The target is a bacterial DUF7716 domain-containing protein, possibly a single domain of it.

Target sequence: MKLRDVLLKSEELDENDVVFAMKPWSLETEAKVVSFAPGDFVPRFLQDDLFEYFLEAPLIADIRSQITDEGGDPEEVLRILLYYAENDAFLQR

Starting antibody Fv, numbered sequentially along each chain: VH: EVKLVESGEGLVKPGGSLKLSCAASGFTFGDYGMSWVRQTPEKRLDWVAYINKIGNVTYYADTVKGRFTISRDNARNTLYLQMSSLKSEDTAMYYCTREEKRAYYYGMDVWGTGTTVTVSS VL: DIVMTQSQKFMSTSVGDRVSVTCKASQNVRKRVAWYQQKSGQSPKVVIYSASYRYSGVPDRFTGSGSGTDFTLTISNVQSEDLAEYFCHQKYFGTSTFGGGTKLEIK

In silico complex, binder last:
Amino acid sequence: MKLRDVLLKSEELDENDVVFAMKPWSLETEAKVVSFAPGDFVPRFLQDDLFEYFLEAPLIADIRSQITDEGGDPEEVLRILLYYAENDAFLQR
Amino acid sequence: EVKLVESGEGLVKPGGSLKLSCAASGFTFGDYGMSWVRQTPEKRLDWVAYINKIGNVTYYADTVKGRFTISRDNARNTLYLQMSSLKSEDTAMYYCTREEKRAYYYGMDVWGTGTTVTVSS
Amino acid sequence: DIVMTQSQKFMSTSVGDRVSVTCKASQNVRKRVAWYQQKSGQSPKVVIYSASYRYSGVPDRFTGSGSGTDFTLTISNVQSEDLAEYFCHQKYFGTSTFGGGTKLEIK
Repeated sequence: MKLRDVLLKSEELDENDVVFAMKPWSLETEAKVVSFAPGDFVPRFLQDDLFEYFLEAPLIADIRSQITDEGGDPEEVLRILLYYAENDAFLQR
Repeated sequence: EVKLVESGEGLVKPGGSLKLSCAASGFTFGDYGMSWVRQTPEKRLDWVAYINKIGNVTYYADTVKGRFTISRDNARNTLYLQMSSLKSEDTAMYYCTREEKRAYYYGMDVWGTGTTVTVSS
Repeated sequence: DIVMTQSQKFMSTSVGDRVSVTCKASQNVRKRVAWYQQKSGQSPKVVIYSASYRYSGVPDRFTGSGSGTDFTLTISNVQSEDLAEYFCHQKYFGTSTFGGGTKLEIK
């Protein structure tokens, strides 16, 4: 599953879902969605896989909501999500 | 053992300068964003500055913007805070903190022991 | 700037009681709230993140709740070691602010 497709359908994610993606990160990279019970430890890497923690569903929803409220379109949301995952920061607007 | 240790304490006059350091150990320093947080004599916690894991993005509290500079040296596992134009309200215990984003968009899961800055005539 | 308000500066309770520490944000911060415990002479330690999730090793008598602007840290079956100051904290995309703190005293 491509990261782009996961992020475009992010409204379908459960609040316990975590997105993992293969480095180097791009919208075309492979991604997996894994659910964790509240309070469970979320690993940096899926077992023996190249899939690394990308972002969790509540954070994706929060960022999407803010950018949409500021007039951003879906493609801008995707770009900002990718940047935030890489940098722990927003692109300066 | 994950550990953060600040240094550079000092007594300075208003308008003076001071540089703080924070030595990190027990984790991969370059994987984490870092912050400085200060605790005033009145025990308020004031976030001061943030730097991302690479060091190319910084944020500052309005009260220190233009006067303080956060930086990091990932090869030396060290975080820095350069303080200039110090004011009496900058008197505080300064903590180095590790930002952890994994699992939950989250604040500061590791705190240092703190170092004291006193700004007094 | 987002202001985090802890209206109660001091609270007194007894072992076995249930207490709630409250925090109000000046604008919608969704669930981007953490709670820190600071015991005398120590650095703060995170106890709750994302409004309601306990940090590893935190007893399940600590619970967090809330979303948007109103947040609560509840300590059930209070123990003597819970004597501390408690701070709420919000993170807004790289910047953050703390509440003023609530000091919990155990009789």

Every structure here, and every gain, loss or tie, is estimated by computation rather than measured.

What does VH D31A/K53W do to the starting design, the first parent sequence? In CDR-H1, D31 forms a salt bridge with target R44, and in CDR-H2, K53 hydrogen-bonds to the backbone of target E86.

Result: The design is a much poorer predicted binder and cannot be placed reliably on the target. Lost polar contacts or the bulk of tryptophan could be responsible, but the swaps cannot be judged separately.

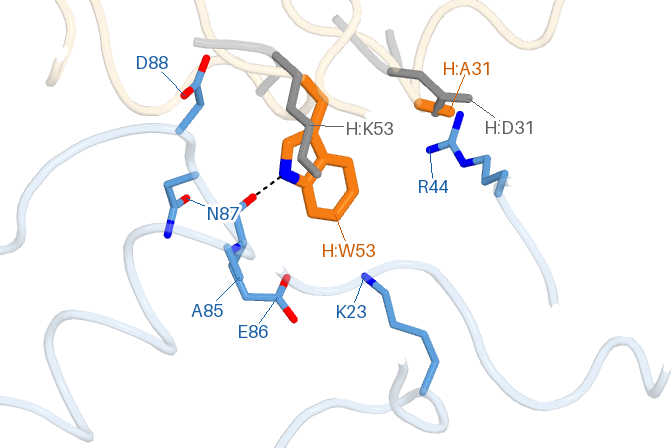
VH D31A/K53W near target R44 and E86, with old side chains gray, new ones orange and target residues blue. Here and below, any dashes link polar atoms that lie close in one sampled model; the description keeps to bonds found in a majority of the models.

Can histidine stand in for arginine in CDR-H3? VH R102H changes a side chain that lies against target R44 and Y53.

Result: The swap is predicted to be damaging, and no dependable pose emerges. Histidine may lack the reach and flexibility to cover the same surface.

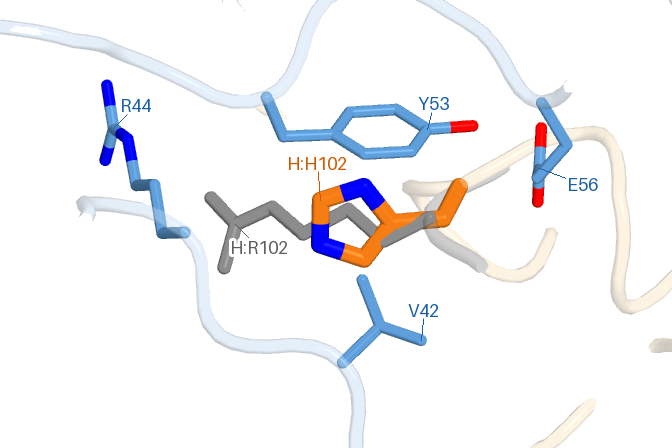
VH R102H with target V42, R44, Y53 and E56.

What about phenylalanine there, as part of VH I54V/R102F? I54, in CDR-H2, only grazes target N87, while R102 rests on target R44 and Y53.

Result: This is a poorer predicted binder, with an uncertain pose. A second ring failing at VH 102 suggests a preference for arginine's long chain, though I54V may contribute.

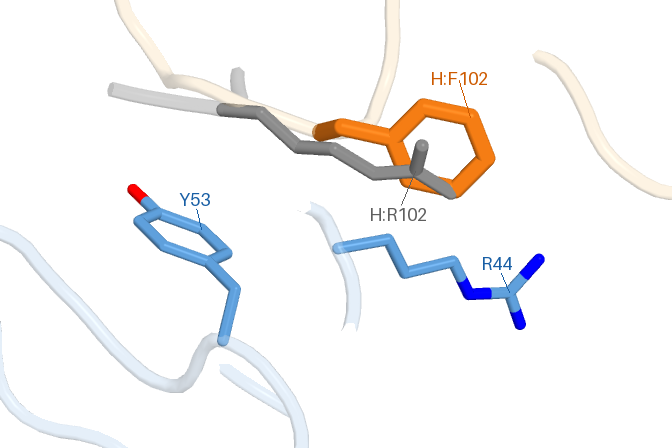
VH R102F beside target R44 and Y53.

How does CDR-L3 respond to VL T95P? The threonine has no consistent contact with the target.

Result: Proline is predicted to be damaging and leaves the binding position unresolved. Direct contacts do not explain this. Its constrained backbone might distort the loop, where nearby VL Y92 and F93 meet the target.

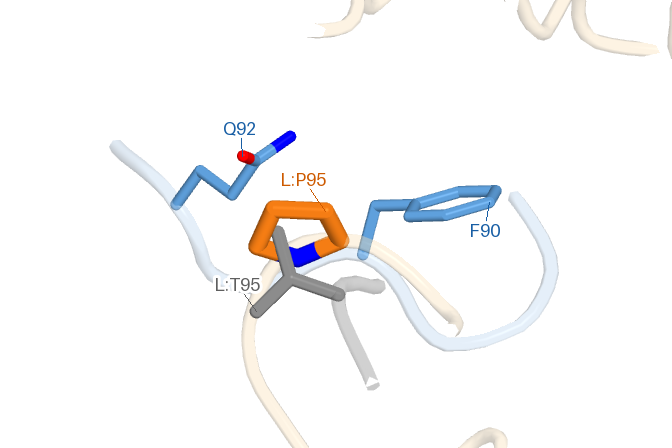
VL T95P with target F90 and Q92.

What follows from VH N52Q/Y105L? N52, in CDR-H2, hydrogen-bonds to the backbone of target N87, and Y105, in CDR-H3, just brushes target E56.

Result: The pair is predicted to be severely damaging, with no trustworthy pose. The longer glutamine may fit badly against target N87, or the tyrosine may help shape CDR-H3.

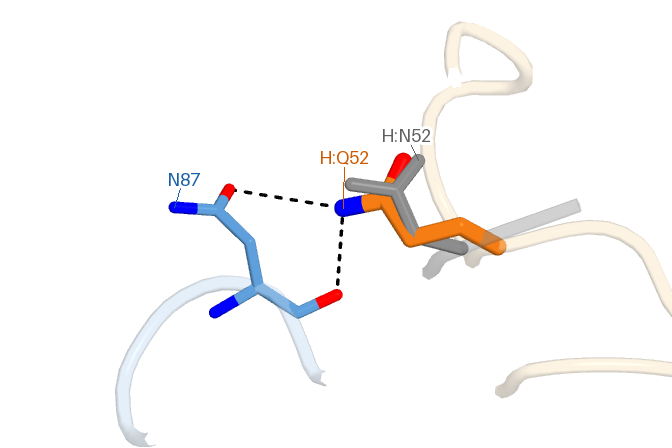
VH N52Q next to target N87.

What happens when two tyrosines change in VH Y104N/VL Y53H? VH Y104, in CDR-H3, lightly touches target Y53 and E56. VL Y53, in CDR-L2, leans on target P38.

Result: The swaps are predicted to be tolerated, with no clear gain, and the parent sequence stays. VH N104 still skims target E56, and VL H53 settles against target G39. Neither tyrosine seems essential in this pose.

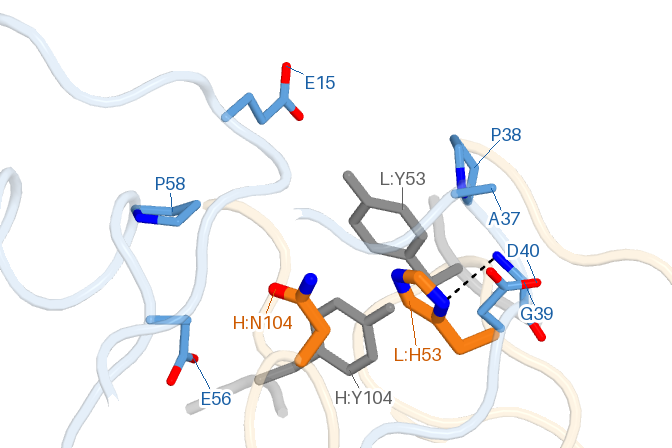
VH Y104N/VL Y53H with target residues including P38, G39 and E56.

How does a reversal of charge fare? VH R102D puts an acid where arginine contacts target R44 and Y53.

Result: It gives a poorer predicted binder with no convincing pose, even though aspartate could in principle pair with target R44. Histidine, phenylalanine and aspartate all have less reach than arginine, so length may matter here.

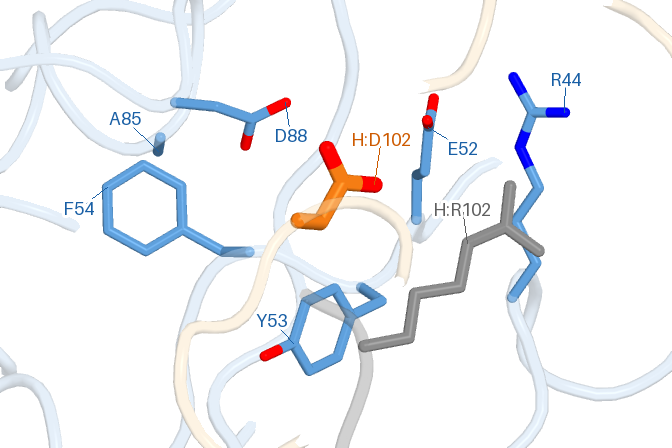
VH R102D, laid onto the earlier design's pose, with target residues including R44 and Y53.

What is the effect of VH N52I/K101R? N52 has its hydrogen bond to the backbone of target N87, while K101, in CDR-H3, scarcely reaches target D88.

Result: This design is a better predicted binder and becomes the parent sequence. The pose shifts, and I52 nestles against target N87. R101 lies along target Y53 and A85, hydrogen-bonds to the F54 and A85 backbones, and forms a salt bridge with D88. Arginine's broad guanidinium group can serve several acceptors at once, which plausibly helps, although neither swap is tested alone.

Elsewhere, VH Y50 now bonds to the target N87 backbone, and VH K53 forms a salt bridge with target E86. The bridges from VH D31 to target R44 and from VL R32 to target D62 disappear.

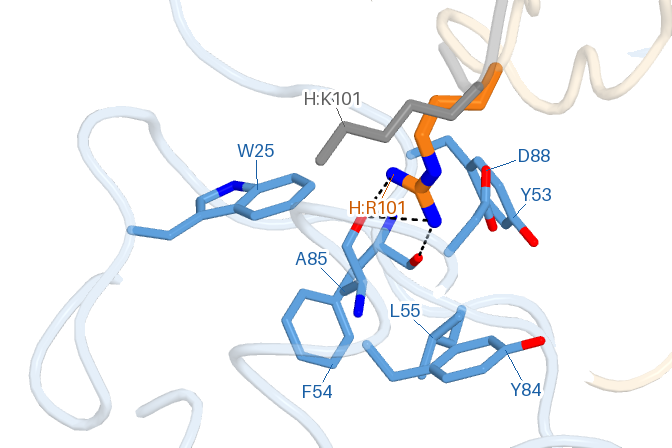
VH K101R, with the old binder laid onto the new pose, among target residues including Y53, F54, A85 and D88.

Does the hydroxyl of VH Y104 matter? Y104F removes it from a ring that now sits against target V18, V42, Y53 and E56.

Result: Its removal is predicted to be neutral, so the parent sequence is kept. F104 trades target E56 for F20 and F36, a more hydrophobic setting that suits it, while VL Y53 loses touch with target V42. These changes may cancel out.

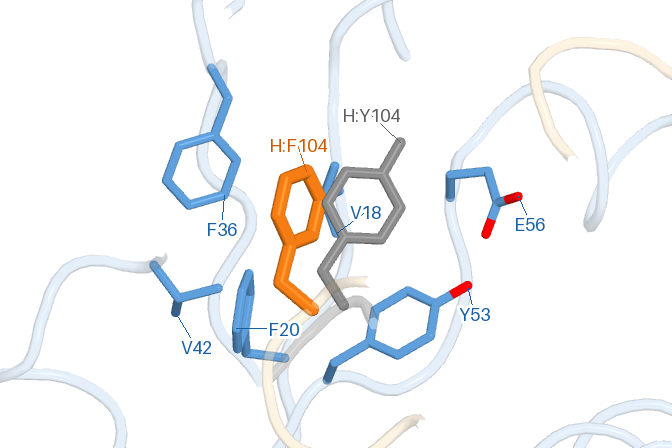
VH Y104F among target V18, F20, F36, V42, Y53 and E56.

What comes of VH Y105Q/VL K91Y? VH Y105 has no persistent target contact, and VL K91, in CDR-L3, makes only a glancing one with target D88.

Result: The combination is a poorer predicted binder. The pose moves, with VH Q105 meeting target Y53 and VL Y91 making no stable contact. Despite new hydrogen bonds elsewhere, VH Y50 and Y59 lose theirs to the backbones of target N87 and F90, and VH E100 comes close to target D88. Lost anchoring and repulsion between acids are plausible causes.

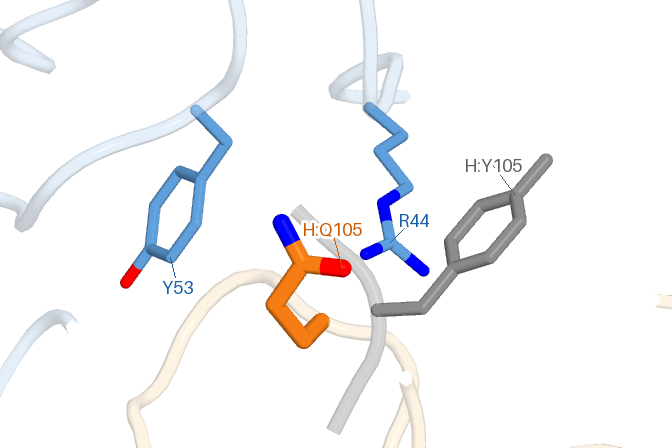
VH Y105Q with target R44 and Y53.

How does VH I52V/R101E compare with the parent sequence? I52 rests on target N87, and R101 engages target Y53, F54, A85 and D88.

Result: These swaps are predicted to be damaging. V52 keeps the N87 contact, but E101 only skirts target residues A85 to D88, without arginine's hydrogen bonds or salt bridge. VH E99 also ends up near target D88. Glutamate is the likelier culprit, since it cannot donate hydrogen bonds to backbone carbonyls and would repel an acidic patch.

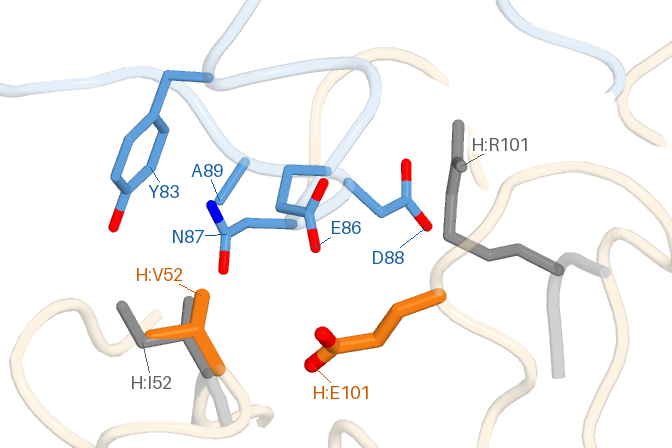
VH I52V/R101E, with the old binder laid onto the new pose, near target Y83, E86, N87, D88 and A89.

How sensitive is CDR-L2 to VL S52A/Y53L? S52 makes faint contact with target D40 and F41, and VL Y53 sits against target V42.

Result: The design is about as good a predicted binder as the parent sequence, which is retained. A52 has no regular contact, and L53 merely grazes target D40. Giving up these contacts at no evident cost suggests that this loop contributes little.

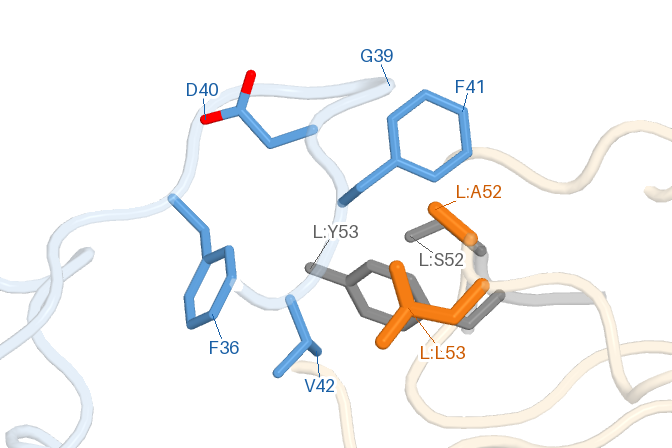
VL S52A/Y53L with target F36, G39, D40, F41 and V42.

What does a smaller side chain do at VH 57? V57A trims a CDR-H2 valine that is in only marginal contact with target Y83 and A89.

Result: The swap is predicted to be strongly advantageous, and the design becomes the parent sequence. A57 itself only brushes target Y83 and Q92, but the VH T58 backbone now hydrogen-bonds to Q92, and VH Y59 presses against the same residue. Some packing by VH Y50, VH Y106 and VL Y53 is lost. Removing valine's branches probably lets its neighbors approach the target's C-terminal tail.

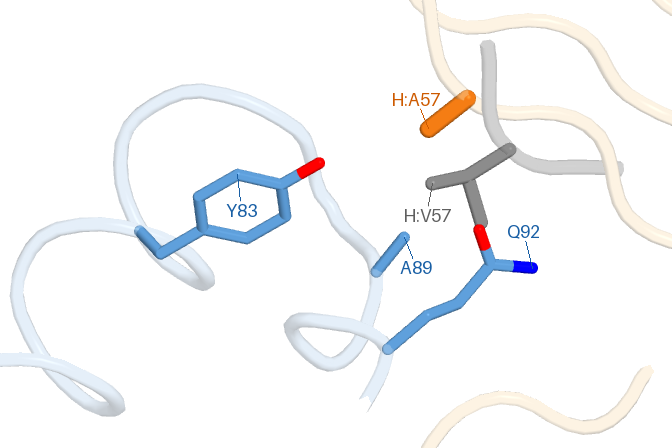
VH V57A near target Y83, A89 and Q92.

What about VL R32Y/F93L? R32, in CDR-L1, now forms salt bridges with target E56 and D88. F93, in CDR-L3, contacts target D62, I63, Q66 and F90, and its backbone hydrogen-bonds to target Y84.

Result: A better predicted binder emerges and takes over as the parent sequence. Y32 hydrogen-bonds to target E56 and lies against E56 and L59. L93 keeps target D62, I63 and F90 but gives up Q66 and Y84. The VH Y104 backbone also gains a hydrogen bond to target E56, and VL Y53 gains one to the target G39 backbone.

Tyrosine may suit a spot where an acid adjoins a leucine, and L93 still offers a hydrophobic surface. The credit cannot be divided between the swaps.

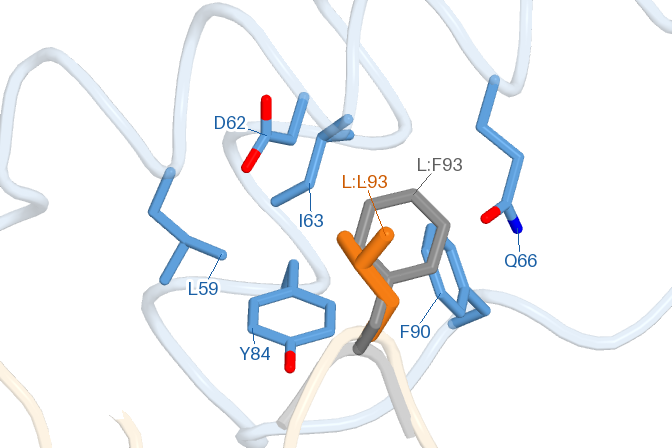
VL F93L among target L59, D62, I63, Q66, Y84 and F90.

Can a small polar residue serve at VH 59? Y59T replaces a CDR-H2 tyrosine that covers target A89 and Q92 and hydrogen-bonds to the backbone of target F90.

Result: Threonine is predicted to be damaging. It makes no lasting target contact, VH T58 loses its bond to target Q92, and VH R101 parts from target Y53. A new salt bridge between VL K91 and target D88 does not compensate. Threonine is probably too short to hold the target's tail.

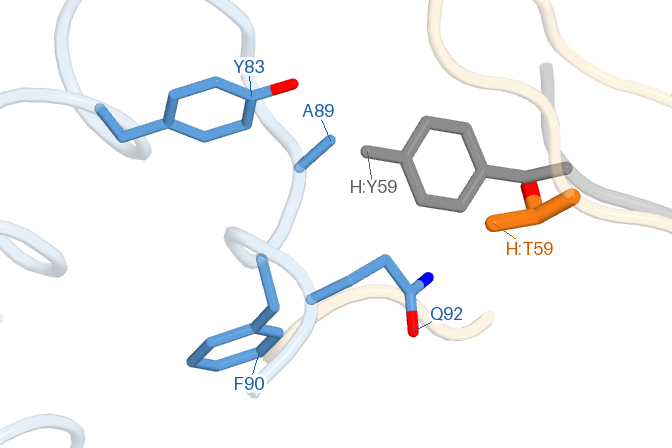
VH Y59T with target Y83, A89, F90 and Q92.

The best design overall carries VH N52I/V57A/K101R and VL R32Y/F93L. It is a far better predicted binder than the starting Fv, with a confidently modelled interface.

Its sequence is: VH: EVKLVESGEGLVKPGGSLKLSCAASGFTFGDYGMSWVRQTPEKRLDWVAYIIKIGNATYYADTVKGRFTISRDNARNTLYLQMSSLKSEDTAMYYCTREERRAYYYGMDVWGTGTTVTVSS VL: DIVMTQSQKFMSTSVGDRVSVTCKASQNVRKYVAWYQQKSGQSPKVVIYSASYRYSGVPDRFTGSGSGTDFTLTISNVQSEDLAEYFCHQKYLGTSTFGGGTKLEIK

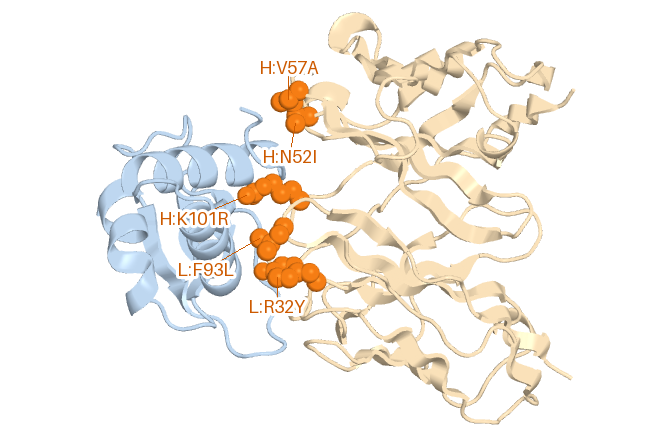
The whole final complex, with the target pale blue, the binder pale orange and side chains that differ from the start as orange spheres.

What does this target want from a binder? The predictions favor a long, positively charged hydrogen-bond donor at VH 101, where arginine reaches target D88 and the Y53, F54 and A85 backbones. Along the target's stretch from E86 to Q92, they favor a small residue at VH 57 and tyrosine at VH 59, each supported by a single swap. VH Y50, I52 and K53 complete that side by engaging target N87 and E86.

On the light chain, the favored design places VL Y32 against target E56 and L59, the hydrophobic VL L93 against target I63 and F90, and VL R30 and Y92 in polar contact with target D62. VH 104 and VL 52 and 53 appear more forgiving.

The predictions argue against crowding target D88 with acids, shortening VH Y59 and placing proline at VL 95. They also discourage replacing VH R102, although that is tested only in the starting design, and they suggest caution at VH Y105, which changes only within unfavorable pairs.